Side-chain edits in a minibinder against a TNase-like protein

The target is a TNase-like domain-containing protein from Cyanophyceae.

Target sequence: MCGIDAPELDQPLGYESRDFARSLVAAAGNNIILMPIEKDRYGRTVAEVFVVLKDGQEQSLQEELLKSGLAYVYQRYISGCFNAESMKEAEAIAVSKRIGVWSGNHEKPWDYRKRKR

Starting binder: PPGDIPIDVERQPLPDGGLIYRAKGPTFRVIFILPPSEVGASLRDIVAELEPILSREEREAIVAALEEARAAHQ

Folding the sequences together gives this model.
């Protein structure tokens, strides 16, 4: 997903982040929009992901994960994302409320991956 | 049997050179909105963005159906 990085499945909150994302999709009747935007410097596809609510409104999956403290803004790659400012605001809410990855001590997923090399 | 999830794919070219794929499965619908720069991109890499949301079996079925739709329009 564009501009965010969630805990790995074997990190604390990894399953919780996945399960939350799945619950948002289910609440939207499994209606998903995926918009590839660009490739990162490693050639991997970067995409915006939305769910379509029953009233037709679109809900950004990235913003909801950030607001709940279940992902981090990945500053290096956020500048190309359509809703970068809204995503930064969503993360700030989770930081101010000290929820999810902002409660206690959590290793960043990019540091975790580097250490597990 | 592998790939036994039925996926219906509708392909819609856009005037700007972009492309929409509408993939409909038995319990889900995914709309892929590809800008012109991404029309030729790896469908497997694009569908991999759904890893947190859809099962491996669902993702593989989508990839297969999208690849078939792309090949039919070459």
């Amino acid at each position: 997903m564009c501009g965010i990085d969630a805990p790995e499945l074997d990190q604390p909150l990894g399953y919780e982040s996945r399960d939350f994302a799945r619950s948002l999709v289910a609440a939207a009747g499994n209606n998903i929009i995926l918009m590839p935007i660009e490739k990162d410097r490693y050639g991997r596809t970067v995409a915006e992901v939305f769910v379509v609510l029953k009233d037709g409104q679109e809900q950004s999956l990235q913003e909801e994960l950030l607001k709940s403290g279940l992902a981090y803004v990945y500053q290096r790659y956020i500048s190309g994302c359509f809703n970068a400012e809204s995503m930064k605001e969503a993360e700030a809410i989770a930081v101010s409320k000290r929820i999810g990855v902002w409660s206690g001590n959590h290793e960043k997923p990019w540091d975790y991956r580097k250490r597990k090399r | 049997p592998p790939g036994d999830i039925p996926i219906d794919v509708e392909r819609q070219p856009l005037p700007d050179g972009g492309l929409i794929y509408r993939a409909k499965g038995p319990t889900f619908r995914v709309i892929f909105i590809l800008p012109p720069s991404e029309v030729g991109a790896s469908l497997r890499d694009i569908v991999a963005e759904l890893e947190p949301i859809l099962s491996r079996e669902e993702r593989e079925a989508i990839v297969a159906a999208l690849e078939e739709a792309r090949a039919a329009h070459q």

All structures and binding outcomes here come from computation, and none has been measured.

Step 1. The binder takes leucine in place of Phe28, a loop residue that grazes target Asn30, and aspartate in place of Glu49, a helix residue that hydrogen-bonds to the backbone of target Met1 and rests against Ala47. Predicted binding is essentially unchanged, and the starting design remains the baseline. Leu28 is just as peripheral, while the shorter Asp49 bonds to the backbone of target Ala47, perhaps trading one polar contact for an equivalent one.

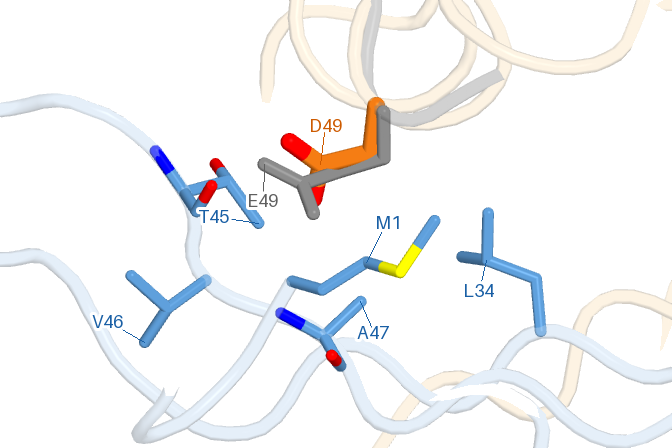
Aspartate in place of Glu49 near target Met1 and Ala47, with the old side chain gray, the new one orange and target residues blue. Each close-up shows one of several predicted models, with close polar atoms joined by dashes; the description keeps to bonds found in a majority of the models.

Step 2. Valine goes in place of Ile53, a binder loop residue lying against target Val25 and Leu61. The predicted effect is neutral, so the edit is dropped. Val53 keeps Val25 and exchanges Leu61 for Ala21 and Arg22, suggesting that either branched side chain can fit this helical surface.

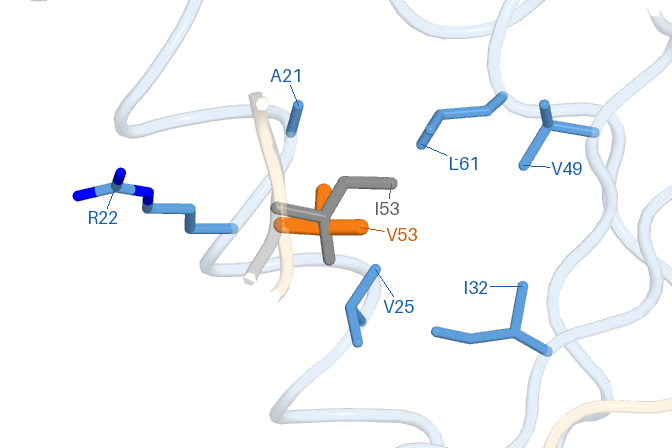
Valine in place of Ile53, with target Ala21, Arg22, Val25 and Leu61.

Step 3. The edit is leucine in place of Ile31, in the binder's third strand, where the backbone pairs with target Ile32 and Leu34. There is no predicted gain or loss, and the baseline stands. Leu31 preserves the pairing and adds contact with target Ile33, apparently to little effect.

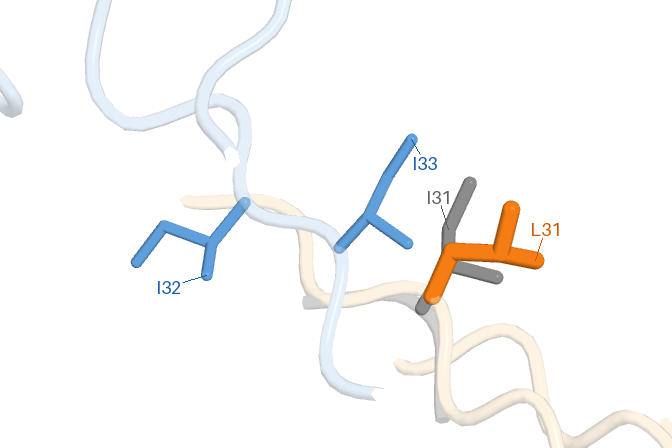
Leucine in place of Ile31, beside target Ile32 and Ile33.

Step 4. The binder receives glycine in place of Pro1, which has no consistent contact with the target. Predicted binding is stronger, and this design becomes the baseline. Gly1 has no stable target contact either, so the contacts do not explain the gain.

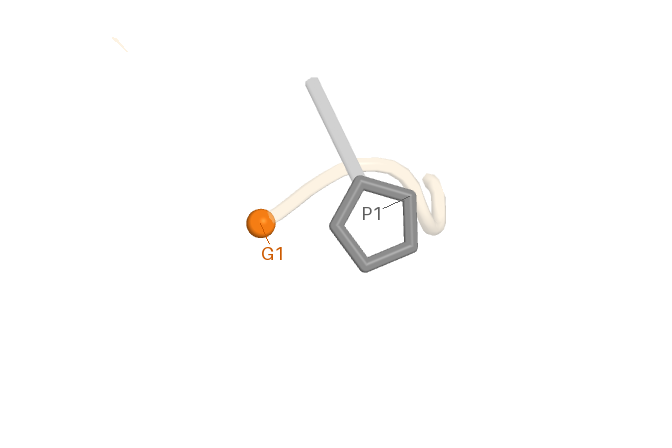
Glycine in place of Pro1, with no target residue near enough to draw.

Step 5. Two binder strand edits come together: asparagine in place of Arg29, whose backbone pairs with target Asn30 and Ile32, and histidine in place of Phe32, which leans on target Leu34. Predicted binding stays level, and neither is kept. Both positions retain their contacts, and binder Ile46 and Glu49 also reach target Leu34. The histidine ring may cover enough of that leucine despite its polarity.

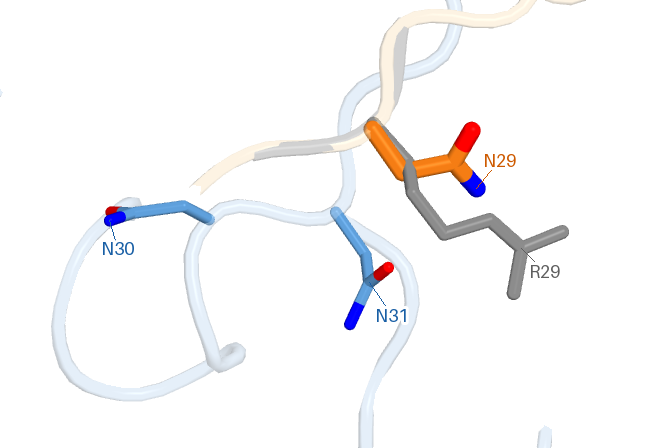
Asparagine in place of Arg29, beside target Asn30 and Asn31.

Step 6. Asparagine in place of Phe28, at the fringe of target Asn30, accompanies leucine in place of Ile31. In this baseline, binder Ile31 touches target Ile33 as well as pairing with Ile32 and Leu34. The pair makes no appreciable difference to predicted binding and is set aside. The contacts stay the same, consistent with an undemanding position 28 and interchangeable aliphatic residues at 31.

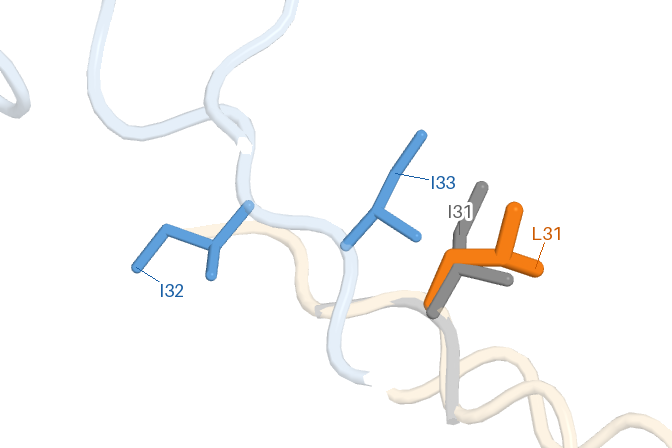
Leucine in place of Ile31, with target Ile32 and Ile33.

Step 7. The binder helix carries arginine in place of Asp45, which only skims target Thr45. The predicted effect is negligible, leaving the baseline as it is. Arg45 hydrogen-bonds to the backbone of target Gly43, and binder Ile53 picks up target Ile32. Tolerance of a reversed charge suggests that charge matters little here.

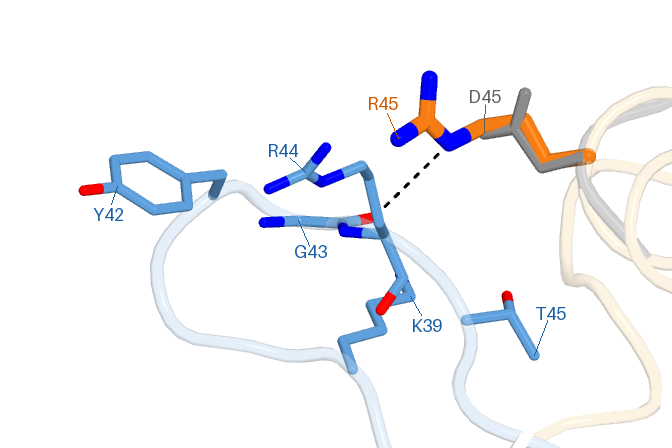
Arginine in place of Asp45, near target Tyr42, Gly43, Arg44 and Thr45.

Step 8. Isoleucine is put in place of Phe32, the binder strand residue resting on target Leu34. Predicted binding holds steady, and the edit is not retained. Ile32 keeps that contact, so an aromatic ring seems unnecessary. Elsewhere, binder Val30 gains target Leu34 and binder Asp45 engages target Thr45, while binder Glu38 loses target Pro36.

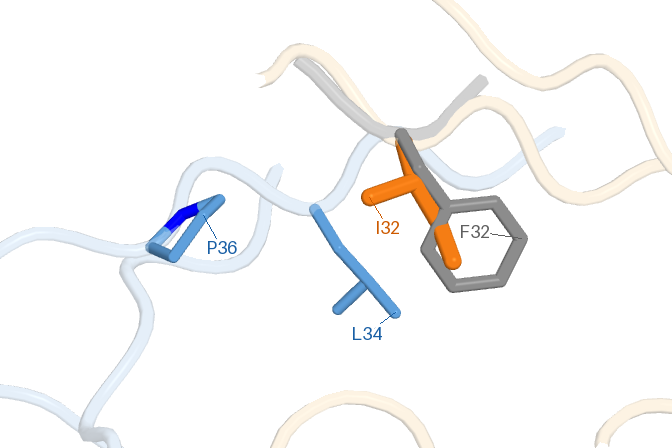
Isoleucine in place of Phe32, with target Leu34 and Pro36.

Step 9. The binder's loops receive leucine in place of Phe28, which brushes target Asn30, and methionine in place of Glu38, which lies against target Pro36. The result is a predicted gain, and both edits enter the baseline. Leu28 remains marginal, Met38 extends along target Pro36, Ile37 and Glu38, and binder Ile53 gains target Ile32. A flexible nonpolar chain could cover this stretch better while removing a negative charge near the target's glutamate. Neither edit is tested alone, however, so the gain belongs to the pair.

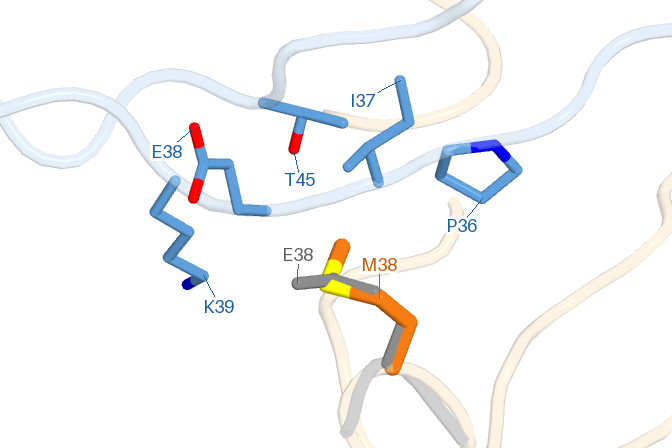
Methionine in place of Glu38, alongside target Pro36, Ile37 and Glu38.

Step 10. The binder helix takes asparagine in place of Asp45, in faint contact with target Thr45, and tyrosine in place of Glu49, which bonds to the backbone of target Met1 and touches Thr45 and Ala47. Predicted binding is weaker, so both are discarded. Asn45 stays peripheral, while Tyr49 bonds to the backbone of target Met1, Cys2 and Ala47 and spreads across Met1, Leu34, Thr45, Val46, Ala47 and Val49. Binder Pro52 loses target Met1, and binder Ile53 loses target Ile32. The bulky ring may displace this loop, although the two edits cannot be separated.

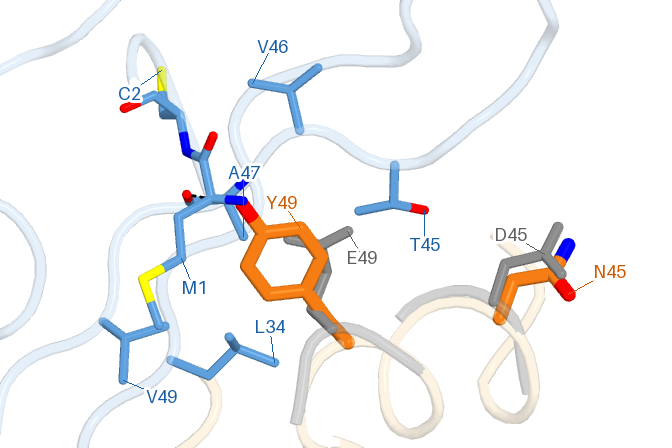
Tyrosine in place of Glu49 and asparagine in place of Asp45, with target Met1, Cys2, Leu34, Thr45 and Ala47.

Step 11. Lysine goes in place of Val30, a binder strand residue seated against target Ile32. A large predicted loss follows, and valine stays. Lys30 still touches Ile32 and bonds to the backbone of target Asn30, but binder Ile53 loses target Ile32. The likely cost is that of placing a long, charged side chain in a nonpolar cluster.

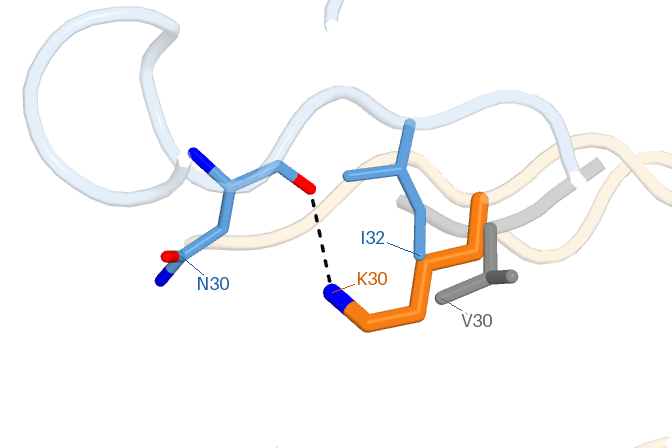
Lysine in place of Val30, beside target Asn30 and Ile32.

Step 12. The edit is asparagine in place of Leu50, which meets target Leu34 from the binder helix. The predicted effect is strongly negative, and the baseline is retained. Asn50 leaves Leu34, bonds to the backbone of target Met1, Thr45 and Ala47, and touches Val46 and Ala47. Binder Val30 shifts from target Ile32 to Leu34, and binder Glu49 loses target Met1 and Thr45. The new hydrogen bonds apparently cannot replace a well-fitted hydrophobic side chain.

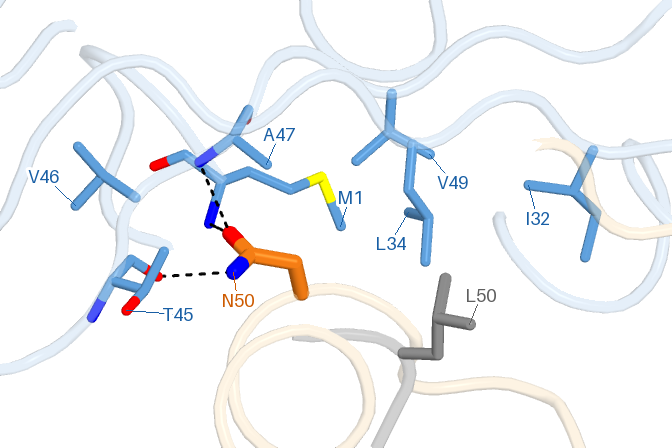
Asparagine in place of Leu50, with target Met1, Leu34, Thr45, Val46 and Ala47.

Step 13. The binder has leucine in place of Arg29, whose backbone bonds to target Asn30 and Ile32. Predicted binding is much the same, and the edit is not adopted. Leu29 maintains these bonds, which need no particular side chain.

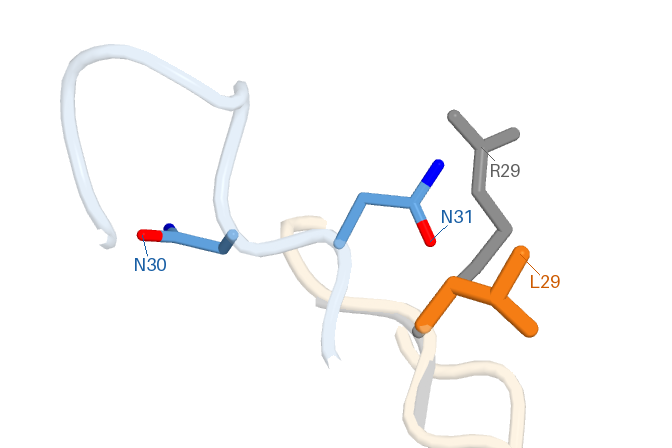
Leucine in place of Arg29, near target Asn30 and Asn31.

Step 14. Histidine in place of Arg29, the binder residue paired with target Asn30 and Ile32, is combined with tryptophan in place of Leu50, which rests on target Leu34. Predicted binding is far weaker, and neither edit is kept. His29 preserves the pairing and adds a hydrogen bond and close contact with target Asn31, while Trp50 spans target Ile32, Leu34 and Val49. Binder Glu49, Pro52 and Ile53 lose target Ala47, Met1 and Ile32, respectively. Crowding by tryptophan is plausible, given the tolerance seen at position 29, but this step does not isolate it.

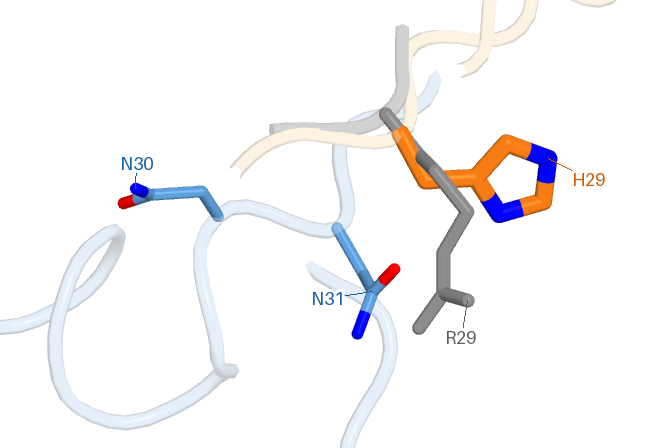
Histidine in place of Arg29, beside target Asn30 and Asn31.

Step 15. Asparagine is put in place of Ser37, a binder loop residue in glancing contact with target Ile37. No clear change in predicted binding results, so serine stays. Asn37 bonds to the backbone of target Ile37, but such a bond at the interface edge may simply replace one to water.

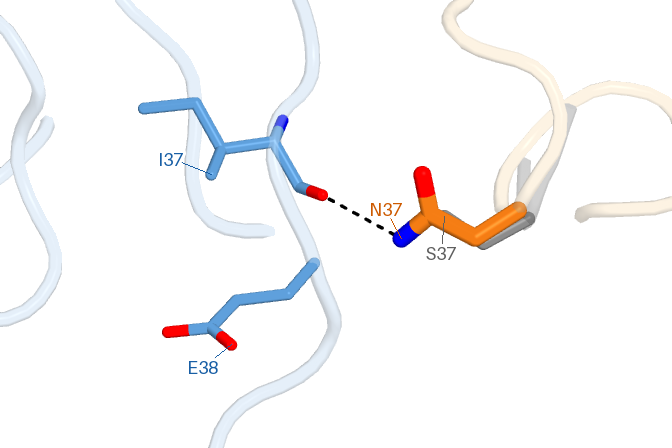
Asparagine in place of Ser37, with target Ile37 and Glu38.

Step 16. The binder takes valine in place of Arg29, again at the backbone pairing with target Asn30 and Ile32. The predicted effect is neutral, and the baseline stands. Val29 keeps the pairing, supporting the view that this position contributes mainly through its backbone.

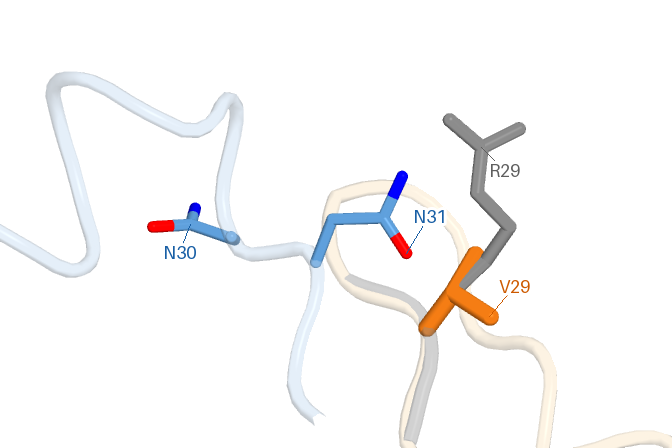
Valine in place of Arg29, near target Asn30 and Asn31.

The best design comes from step 9 and carries Gly1, Leu28 and Met38. Its predicted binding is far stronger than that of the starting binder, and its interface is modelled with confidence.

Final binder: GPGDIPIDVERQPLPDGGLIYRAKGPTLRVIFILPPSMVGASLRDIVAELEPILSREEREAIVAALEEARAAHQ

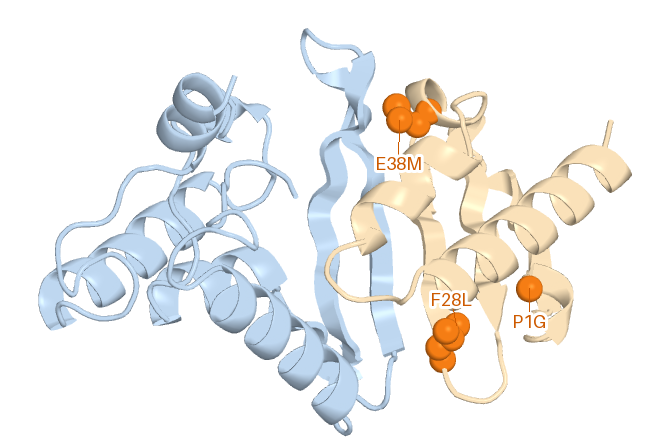
The final complex, with the target pale blue, the binder pale orange and side chains that differ from the start as orange spheres.

The predictions favor a binder that pairs a strand with the target and covers the adjacent nonpolar surface. Binder Thr27, Arg29, Ile31 and Ile33 supply backbone hydrogen bonds to target Asn30, Ile32 and Leu34. Side-chain choice is broad at binder position 29, while 31 accepts isoleucine or leucine and 32 accepts phenylalanine, isoleucine or histidine. The strictest preferences appear to be for compact hydrophobic residues at binder Val30 and Leu50, facing target Ile32 and Leu34. Isoleucine or valine at binder position 53 suits the patch around target Val25.

Binder Leu34, Pro35, Ile46 and Met38 cover target Pro36. Methionine at 38 is favored in combination with Leu28, and glycine at position 1 is favored for reasons the contacts do not reveal. Glutamate or aspartate fits at binder position 49, near target Met1 and Ala47.

The predictions argue against lysine at binder position 30, asparagine at 50, and the pairs that bring a large aromatic residue to 49 or 50. Extra hydrogen bonds from positions 37 and 45 bring no predicted gain, and added contacts do not rescue designs that disturb the nonpolar cluster around target Ile32 and Leu34.